How does a small protein hold on to a surface that mixes charged side chains, exposed backbone and nonpolar patches? Each calls for different chemistry, and any polar group that gives up water needs a new partner. That is the problem facing an 84-residue minibinder against a spore protein YkvP/CgeB glycosyl transferase-like domain-containing protein from Micrococcales. Every structure and binding outcome here is computed rather than measured.

The target: MSTPAATPAPTAGPLRVLGLFDHAGVRRGQDRLPLSGRVSGPYRVDLLMDEGVDLVPLAPATGRIHRKLRDVVEHRTGVRVDLALRGLPRAVRADAVLCMLEDKAVLPAALRRRRIPPYRSVPLVVVSCWWAEEILHGSAEQRRRIARTVRQVDRILVFSRNQVEAFGAIGAAEKMVPIPFGVDEDWYTPAGPRRPRMQVAAMGIDRGRDFETLMDAARLTPEIRYDVFTQPGRIPSPPENVTLHPPTSMQQHRENLRAADLVLVPTHDLAYPTGQSVLLEAMACGRCTAVTRTAAMDEYVDDGRTNLALPLHDAAGIAAVVRRACADPLLRSRLGAAARAEVEERFTFRRTWREAAAVLRGIA

The starting binder: MRIREESLYDFIDEQSPHVLLYSQSDTLQVEDTPDNLLLLELFQEFMAEEARRRGAGGWFRFESAYEFERKFLRFLKRKGVEIV

Predicted complex (target, then binder):
Amino acid sequence: MSTPAATPAPTAGPLRVLGLFDHAGVRRGQDRLPLSGRVSGPYRVDLLMDEGVDLVPLAPATGRIHRKLRDVVEHRTGVRVDLALRGLPRAVRADAVLCMLEDKAVLPAALRRRRIPPYRSVPLVVVSCWWAEEILHGSAEQRRRIARTVRQVDRILVFSRNQVEAFGAIGAAEKMVPIPFGVDEDWYTPAGPRRPRMQVAAMGIDRGRDFETLMDAARLTPEIRYDVFTQPGRIPSPPENVTLHPPTSMQQHRENLRAADLVLVPTHDLAYPTGQSVLLEAMACGRCTAVTRTAAMDEYVDDGRTNLALPLHDAAGIAAVVRRACADPLLRSRLGAAARAEVEERFTFRRTWREAAAVLRGIA
Amino acid sequence: MRIREESLYDFIDEQSPHVLLYSQSDTLQVEDTPDNLLLLELFQEFMAEEARRRGAGGWFRFESAYEFERKFLRFLKRKGVEIV
Repeated sequence: MSTPAATPAPTAGPLRVLGLFDHAGVRRGQDRLPLSGRVSGPYRVDLLMDEGVDLVPLAPATGRIHRKLRDVVEHRTGVRVDLALRGLPRAVRADAVLCMLEDKAVLPAALRRRRIPPYRSVPLVVVSCWWAEEILHGSAEQRRRIARTVRQVDRILVFSRNQVEAFGAIGAAEKMVPIPFGVDEDWYTPAGPRRPRMQVAAMGIDRGRDFETLMDAARLTPEIRYDVFTQPGRIPSPPENVTLHPPTSMQQHRENLRAADLVLVPTHDLAYPTGQSVLLEAMACGRCTAVTRTAAMDEYVDDGRTNLALPLHDAAGIAAVVRRACADPLLRSRLGAAARAEVEERFTFRRTWREAAAVLRGIA
Repeated sequence: MRIREESLYDFIDEQSPHVLLYSQSDTLQVEDTPDNLLLLELFQEFMAEEARRRGAGGWFRFESAYEFERKFLRFLKRKGVEIV
């Protein structure tokens, strides 16, 4: 097939991308204020601007009346209407629209289906965290709704390769582009010696955490102390050797990672890589990690080199791994150092957004 | 207790994806500003209260951002928080 005559119309300037995401930016500790002319957004999406992308964000609505009206409409419709409608003027000049996450794509896709400019023609790229799980394990109605939206989407970015096959069920596998997830390696860093204050730490608020199996493993290891950070009420009857904590600020979270001898990421087997953020954050802090090795997490785990693998739903197996790691400080130090090196090589948000920028350029 | 309006609504927006559609992260993405630390403490108390009300021994979520925001604002008012 021949290429189009002459290159596509865009000028030689930077690629202009409208970003549809929940907030204009929450600055991390090393970059506490938005940079002039840049936005700091979820997962350091601002790093797209280092890759020749002129990222145009939308700030959340701040007026009380506007917010109330937005919330009522979006509650009644189940659709993130405000961002997509306020994005219309900017979408006119955009080379692509990047939706983070799936809910931001519903209205642009609906407008595109109805051939309403500018969404009629502007490429749509969606970062998907949940669609694969919903396609595989949701209702037929759910699958049909997703398929309707996905039909209007040009590319779908996912953070694990196993998810591509799930989209085959709705005929969309060829739209999928797996890209590596990352961490802010300039914020999550090894600190100089801090007092170890925790033997074993586990953090997580998402539904994919397998805290029930972890509690059983903790009962099998009464000599080991566990510090677990999660939503109040998530774990109703912890054993005596488990201390429960509510979730913390991102600054305290980083200090907790630095203070833990071992960070556990016990998960259920979901289609998406549940626990990958904490895993990569702990690795970036040079900590020894132990993580459930599911298909979605497999590309982030290298048992015996950068991490220890936990067996799925196996309390005795988890207990054995924890005992081994807790008893062997040289093992922990070796794995932690290799984990930091692995992040620097493969799992930075800089790499994530460089690969995403290539996708955006390929469809603009 | 006094919290800036901007801080409150930034906090609410950050928590809404977490309570409705799953967080973009495994943990909260809350900076440790004075307003956020106060909001984080109040939020945890609010969530504990809500878990008890529901009899929840596990993970739960609100049905909508509207439900969450309305309940949380009512909770803050009951706690005497002044929005400035």

Each trial edits the baseline, the best design so far. Edited residues always belong to the binder, and the residues they touch belong to the target.

The first trial puts threonine in place of Asp26 and glutamate in place of Trp59, both in loops. Asp26 forms a salt bridge with Arg209 and hydrogen-bonds to the backbone of Ile205, Ser277 and Val278, while Trp59 lies against Asp206, Arg207 and Arg234. With these edits, the binder is predicted to grip the target far worse. Thr26 merely rests on Gly204 and Val278, and Glu59 hardly reaches the arginines. The lost polar network is a likely cause, though either edit could contribute.

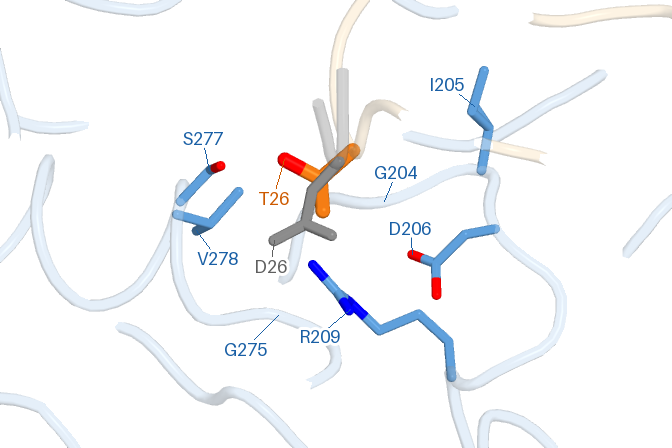
Threonine (orange) in place of Asp26 (gray), with target residues including Ile205, Arg209 and Ser277 in blue. In every panel, a dashed line is a polar contact in that particular model; the text counts only contacts that most of the models share.

Next come lysine in place of Tyr22, a loop residue touching Trp130, and proline in place of Gln24, which touches Tyr43 and Leu101. This variant is predicted to perform better than the baseline, and both edits carry forward. Lys22 still meets Trp130, while Pro24 adds Cys129 and shifts a backbone hydrogen bond from Tyr43 to Gln276. Proline's ring may stiffen the loop in a useful shape.

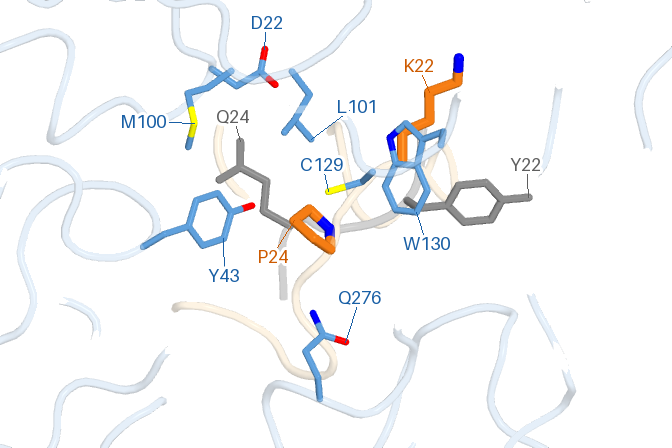
Lysine and proline in place of Tyr22 and Gln24, near target Tyr43, Cys129 and Trp130.

Trial three tests lysine in place of Glu31, a loop residue grazing Arg38 and Gln251, and methionine in place of Leu40, which meets Thr248 from the second helix. In the model, the pair seems strongly unfavorable to binding. Lys31 reaches the target's Asp31, and Met40 touches Thr248 and Ser249. These contacts do not explain so large a drop.

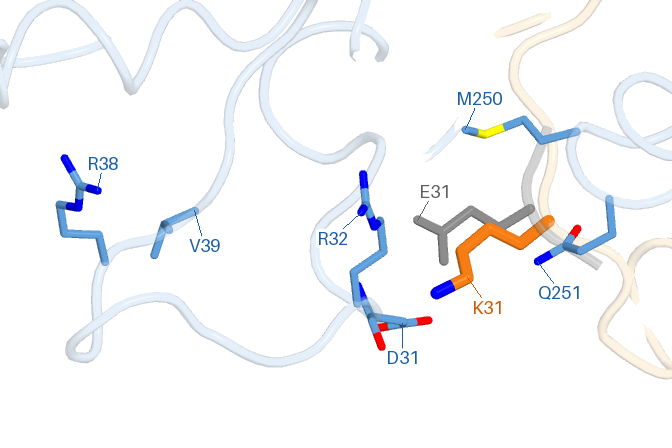
Lysine in place of Glu31, near target Asp31, Arg32 and Arg38.

Arginine in place of Asp26, the partner of Arg209, comes with alanine in place of Val30, whose backbone bonds to Met250. What this does, basically, is sharply reduce predicted binding. Ala30 keeps its bond. Arg26 pairs with Asp206 but sits beside positive Arg209 and loses the hydrogen bonds to the target's backbone, probably a poor exchange.

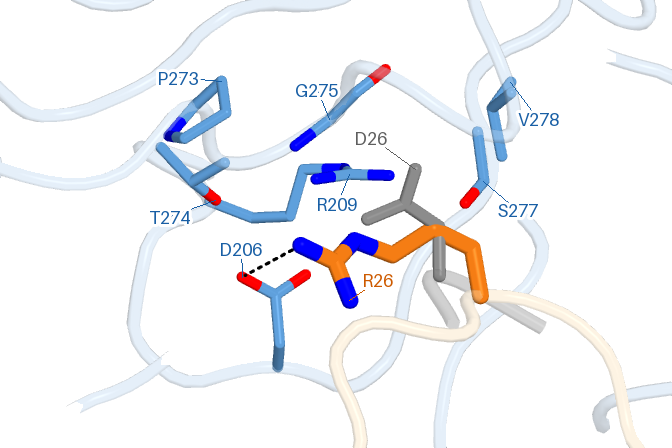
Arginine in place of Asp26, near target Asp206, Arg209 and Val278.

Trial five puts histidine in place of Gln29, which brushes Met250, and proline in place of Glu69, which pairs with Arg67 and Arg70 from the third helix. With both, the modelled grip is worse. His29 remains peripheral, and Pro69 has no lasting contact. Other replacements for Glu69 suggest that proline's strain on the helix matters more than the missing salt bridges.

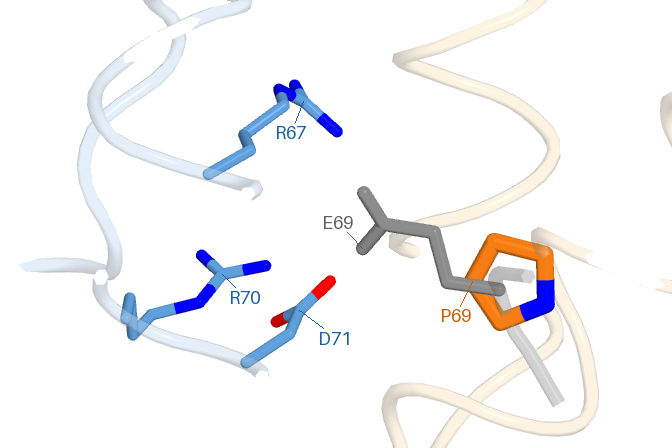
Proline in place of Glu69, near target Arg67, Arg70 and Asp71.

Now aspartate goes in place of the lightly engaged Glu31, and lysine in place of Leu37, which skims Ser249 from the second helix. The variant is predicted to perform on par with the baseline, which stays. The binder's Asp31 gains a salt bridge with Arg32, and Lys37 finds no steady partner. The new bridge may barely repay the cost of shedding water.

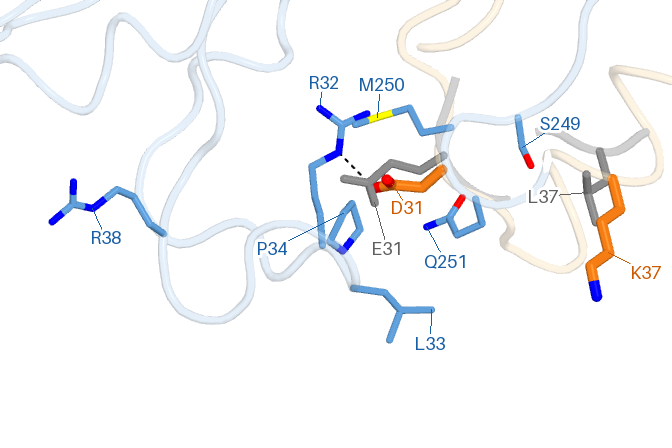
Aspartate and lysine in place of Glu31 and Leu37, near target Arg32 and Ser249.

Trial seven puts tyrosine back in place of Lys22, against Trp130, and tyrosine in place of Trp59, against Asp206, Arg207 and Arg234. These edits seem inconsequential for computed binding. Tyr22 keeps Trp130, while Tyr59 retains only Arg234, so a smaller aromatic ring may suffice there.

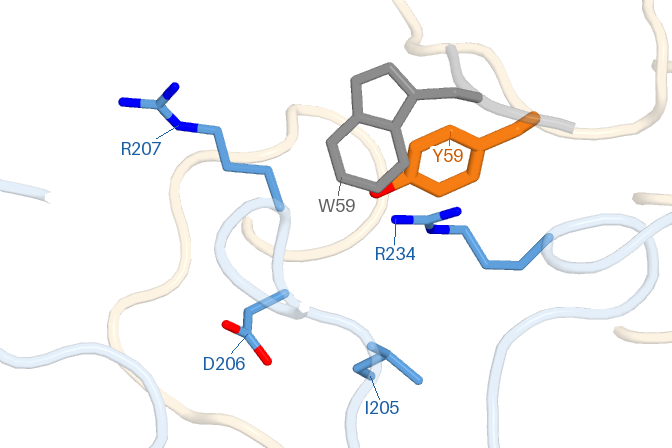
Tyrosine in place of Trp59, near target Asp206, Arg207 and Arg234.

Asparagine in place of Asp26 removes the charge facing Arg209, and aspartate in place of Glu31 shortens a side chain grazing Gln251. Basically, this leaves predicted binding as it was. Asn26 hydrogen-bonds to Asp206, Arg209 and the backbone from Gln276 to Val278, while the binder's Asp31 bonds to Gln251. Hydrogen-bond geometry apparently matters more at position 26 than negative charge.

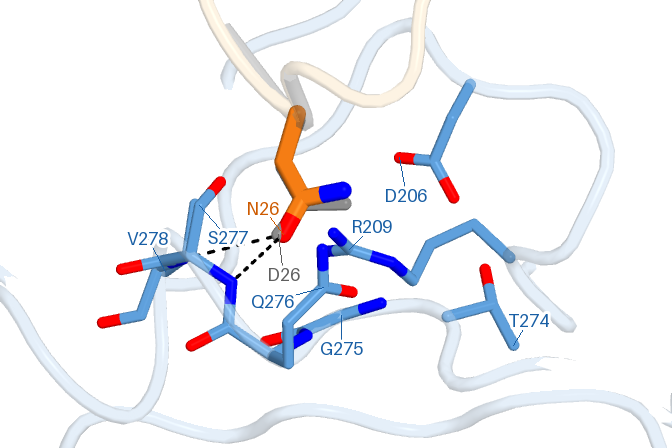
Asparagine in place of Asp26, near target Asp206, Arg209 and Ser277.

Trial nine puts lysine in place of both Asp26, beside Arg209 and Ser277, and Trp59, beside Arg207 and Arg234. With these lysines, the binder is expected to grip worse. Lys26 keeps the Ile205 backbone bond but loses those from Gly275 to Val278, and Lys59 brings positive charge close to Arg234. Either change could account for the decline.

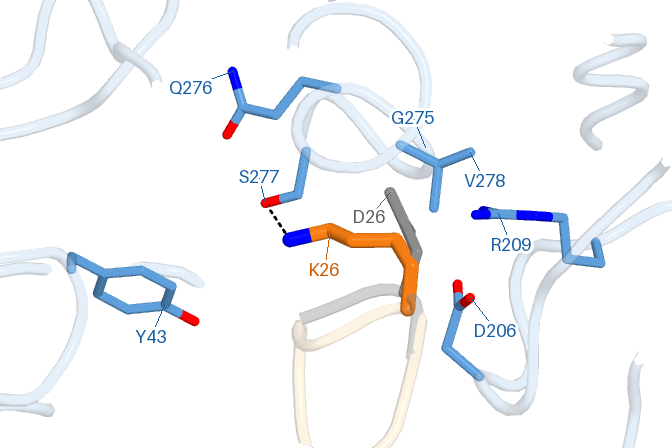
Lysine in place of Asp26, near target Arg209, Ser277 and Val278.

The next edits are arginine in place of Lys22, which leans on Trp130, and isoleucine in place of Ser25, which scarcely reaches Tyr43 and Ser277. In the prediction, this variant outperforms the baseline, so both carry forward. Arg22 makes only glancing contact, while Ile25 nestles against Pro42, Tyr43 and Phe181. Covering that nonpolar patch plausibly helps, though neither edit is tested alone.

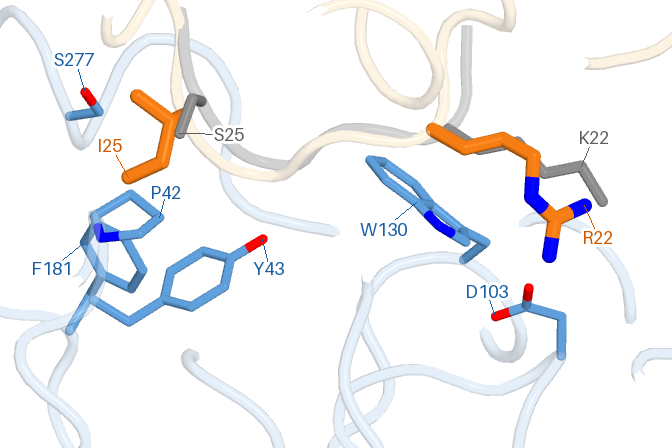
Arginine and isoleucine in place of Lys22 and Ser25, near target Tyr43, Trp130 and Phe181.

Trial eleven makes one edit, asparagine in place of Gln44, a second-helix residue that touches Pro246 and bonds to the backbone of Pro247. The edit seems favorable to modelled binding and joins the baseline. Asn44 makes the same contacts, so they offer no explanation. Perhaps a shorter side chain gives up less freedom on binding.

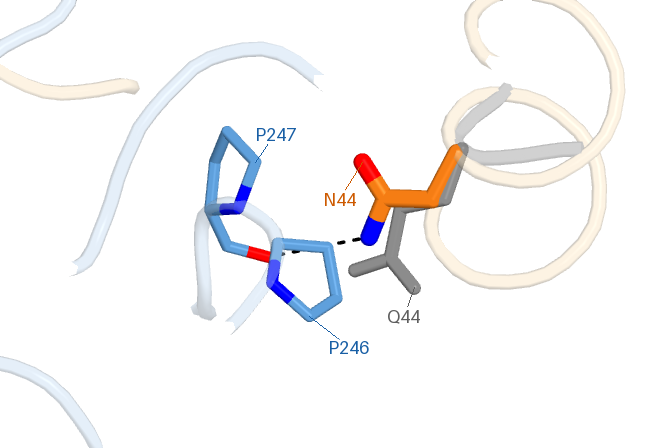
Asparagine in place of Gln44, near target Pro246 and Pro247.

Lysine in place of Asp13, in the first helix, and aspartate in place of Glu69 alter two salt-bridge partners of Arg67. The computed effect is to leave binding about as it was. Lys13 touches His23 and sits near Arg70, while Asp69 lies near Asp71. Both bridges vanish, suggesting that they contribute little.

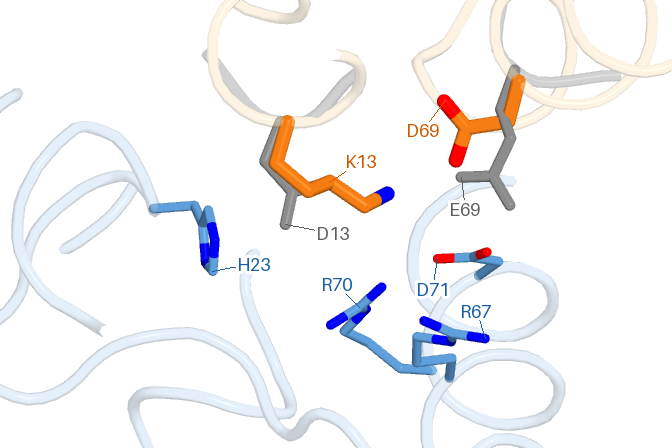
Lysine and aspartate in place of Asp13 and Glu69, near target His23, Arg67, Arg70 and Asp71.

Trial thirteen puts alanine in place of Leu40, which rests on Thr248 and Ser249. With this edit, the predicted grip is worse. Ala40 loses touch with the target, and farther away the binder's Pro24, Ile25 and Asp26 lose contacts with Gln276, Phe181 and Ile205, respectively. Leucine's shape may help seat that whole loop.

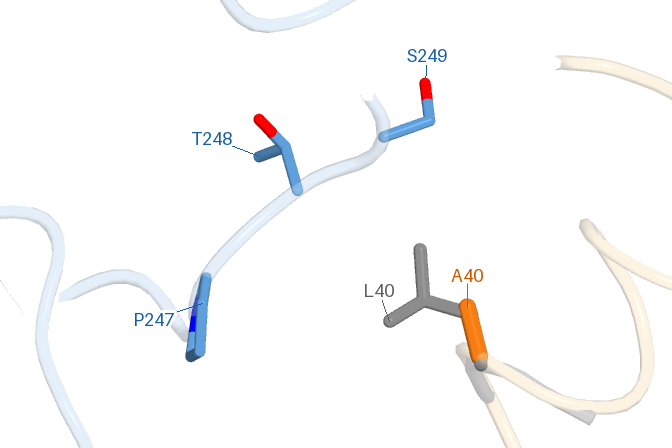
Alanine in place of Leu40, near target Pro247, Thr248 and Ser249.

In the first helix, lysine goes in place of Glu5, which pairs with Arg64, and threonine in place of Asp10, which touches Ala24 and pairs with Arg28. The variant's predicted performance is on par with the baseline. Neither new residue holds a contact, so these salt bridges also look dispensable, perhaps because water competes for them.

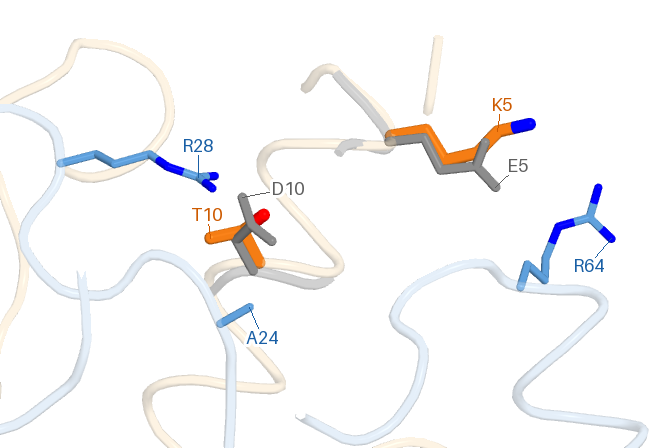
Lysine and threonine in place of Glu5 and Asp10, near target Ala24, Arg28 and Arg64.

Trial fifteen combines lysine in place of Arg22, now resting on Trp130, with arginine in place of Glu69, a partner of Arg67. Together they seem inconsequential for predicted binding. Lys22 grazes Leu101 and Trp130, while Arg69 pairs with Asp71 and bonds to the backbone of Arg67. That mixed patch can probably accommodate either charge.

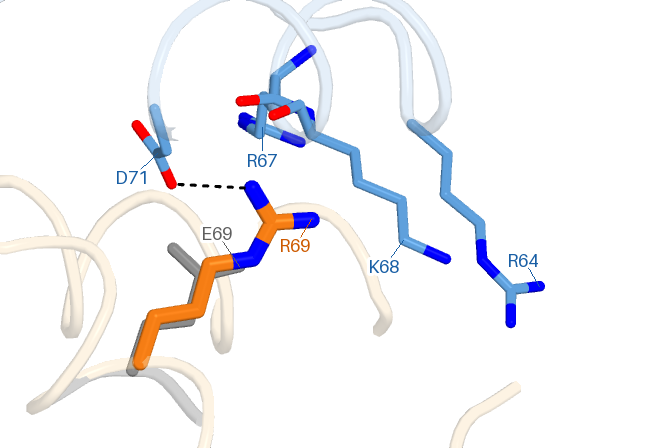
Arginine in place of Glu69, near target Arg67 and Asp71.

Lysine in place of Arg22, beside Trp130, returns with proline in place of Glu31, which now lies against Arg38. What they do is leave modelled binding essentially unchanged. Lys22 again skims Trp130, and Pro31 meets Met250 as the binder's Gln29 lets go of it, possibly an even trade.

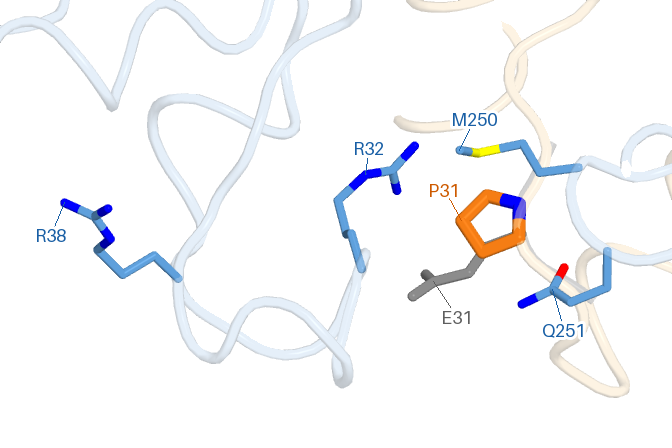
Proline in place of Glu31, near target Arg38 and Met250.

The best design overall comes from trial eleven and is predicted to bind far better than the start. It carries arginine in place of Tyr22, proline in place of Gln24, isoleucine in place of Ser25 and asparagine in place of Gln44.

Its sequence: MRIREESLYDFIDEQSPHVLLRSPIDTLQVEDTPDNLLLLELFNEFMAEEARRRGAGGWFRFESAYEFERKFLRFLKRKGVEIV

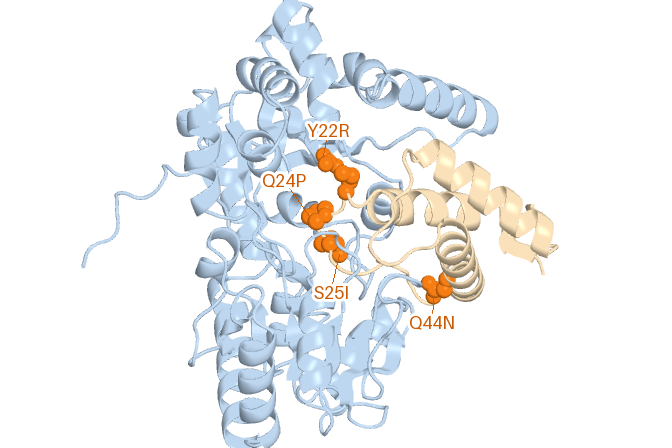
The final complex, with the target pale blue, the binder pale orange and side chains that differ from the start as orange spheres.

The predictions favor an interface built around the binder's loop at positions 24 to 26. That means proline at 24 against the target's Tyr43, Leu101 and Cys129, and nonpolar isoleucine at 25 against Tyr43 and Phe181, though each arrives alongside an edit at 22. At 26 they favor aspartate or asparagine, hydrogen-bonded to the target's backbone around Ser277. Supporting that loop, they favor leucine at 40, asparagine over glutamine at 44, and probably an aromatic ring at 59.

Binder position 22 appears to accept tyrosine, lysine or arginine, and the salt bridges from 5, 10, 13 and 69 look negotiable. The predictions argue directly against alanine at 40. From paired edits, they also caution against threonine or long positive side chains at 26, charge at 59, proline in the helix at 69, and lysine at 31 combined with methionine at 40.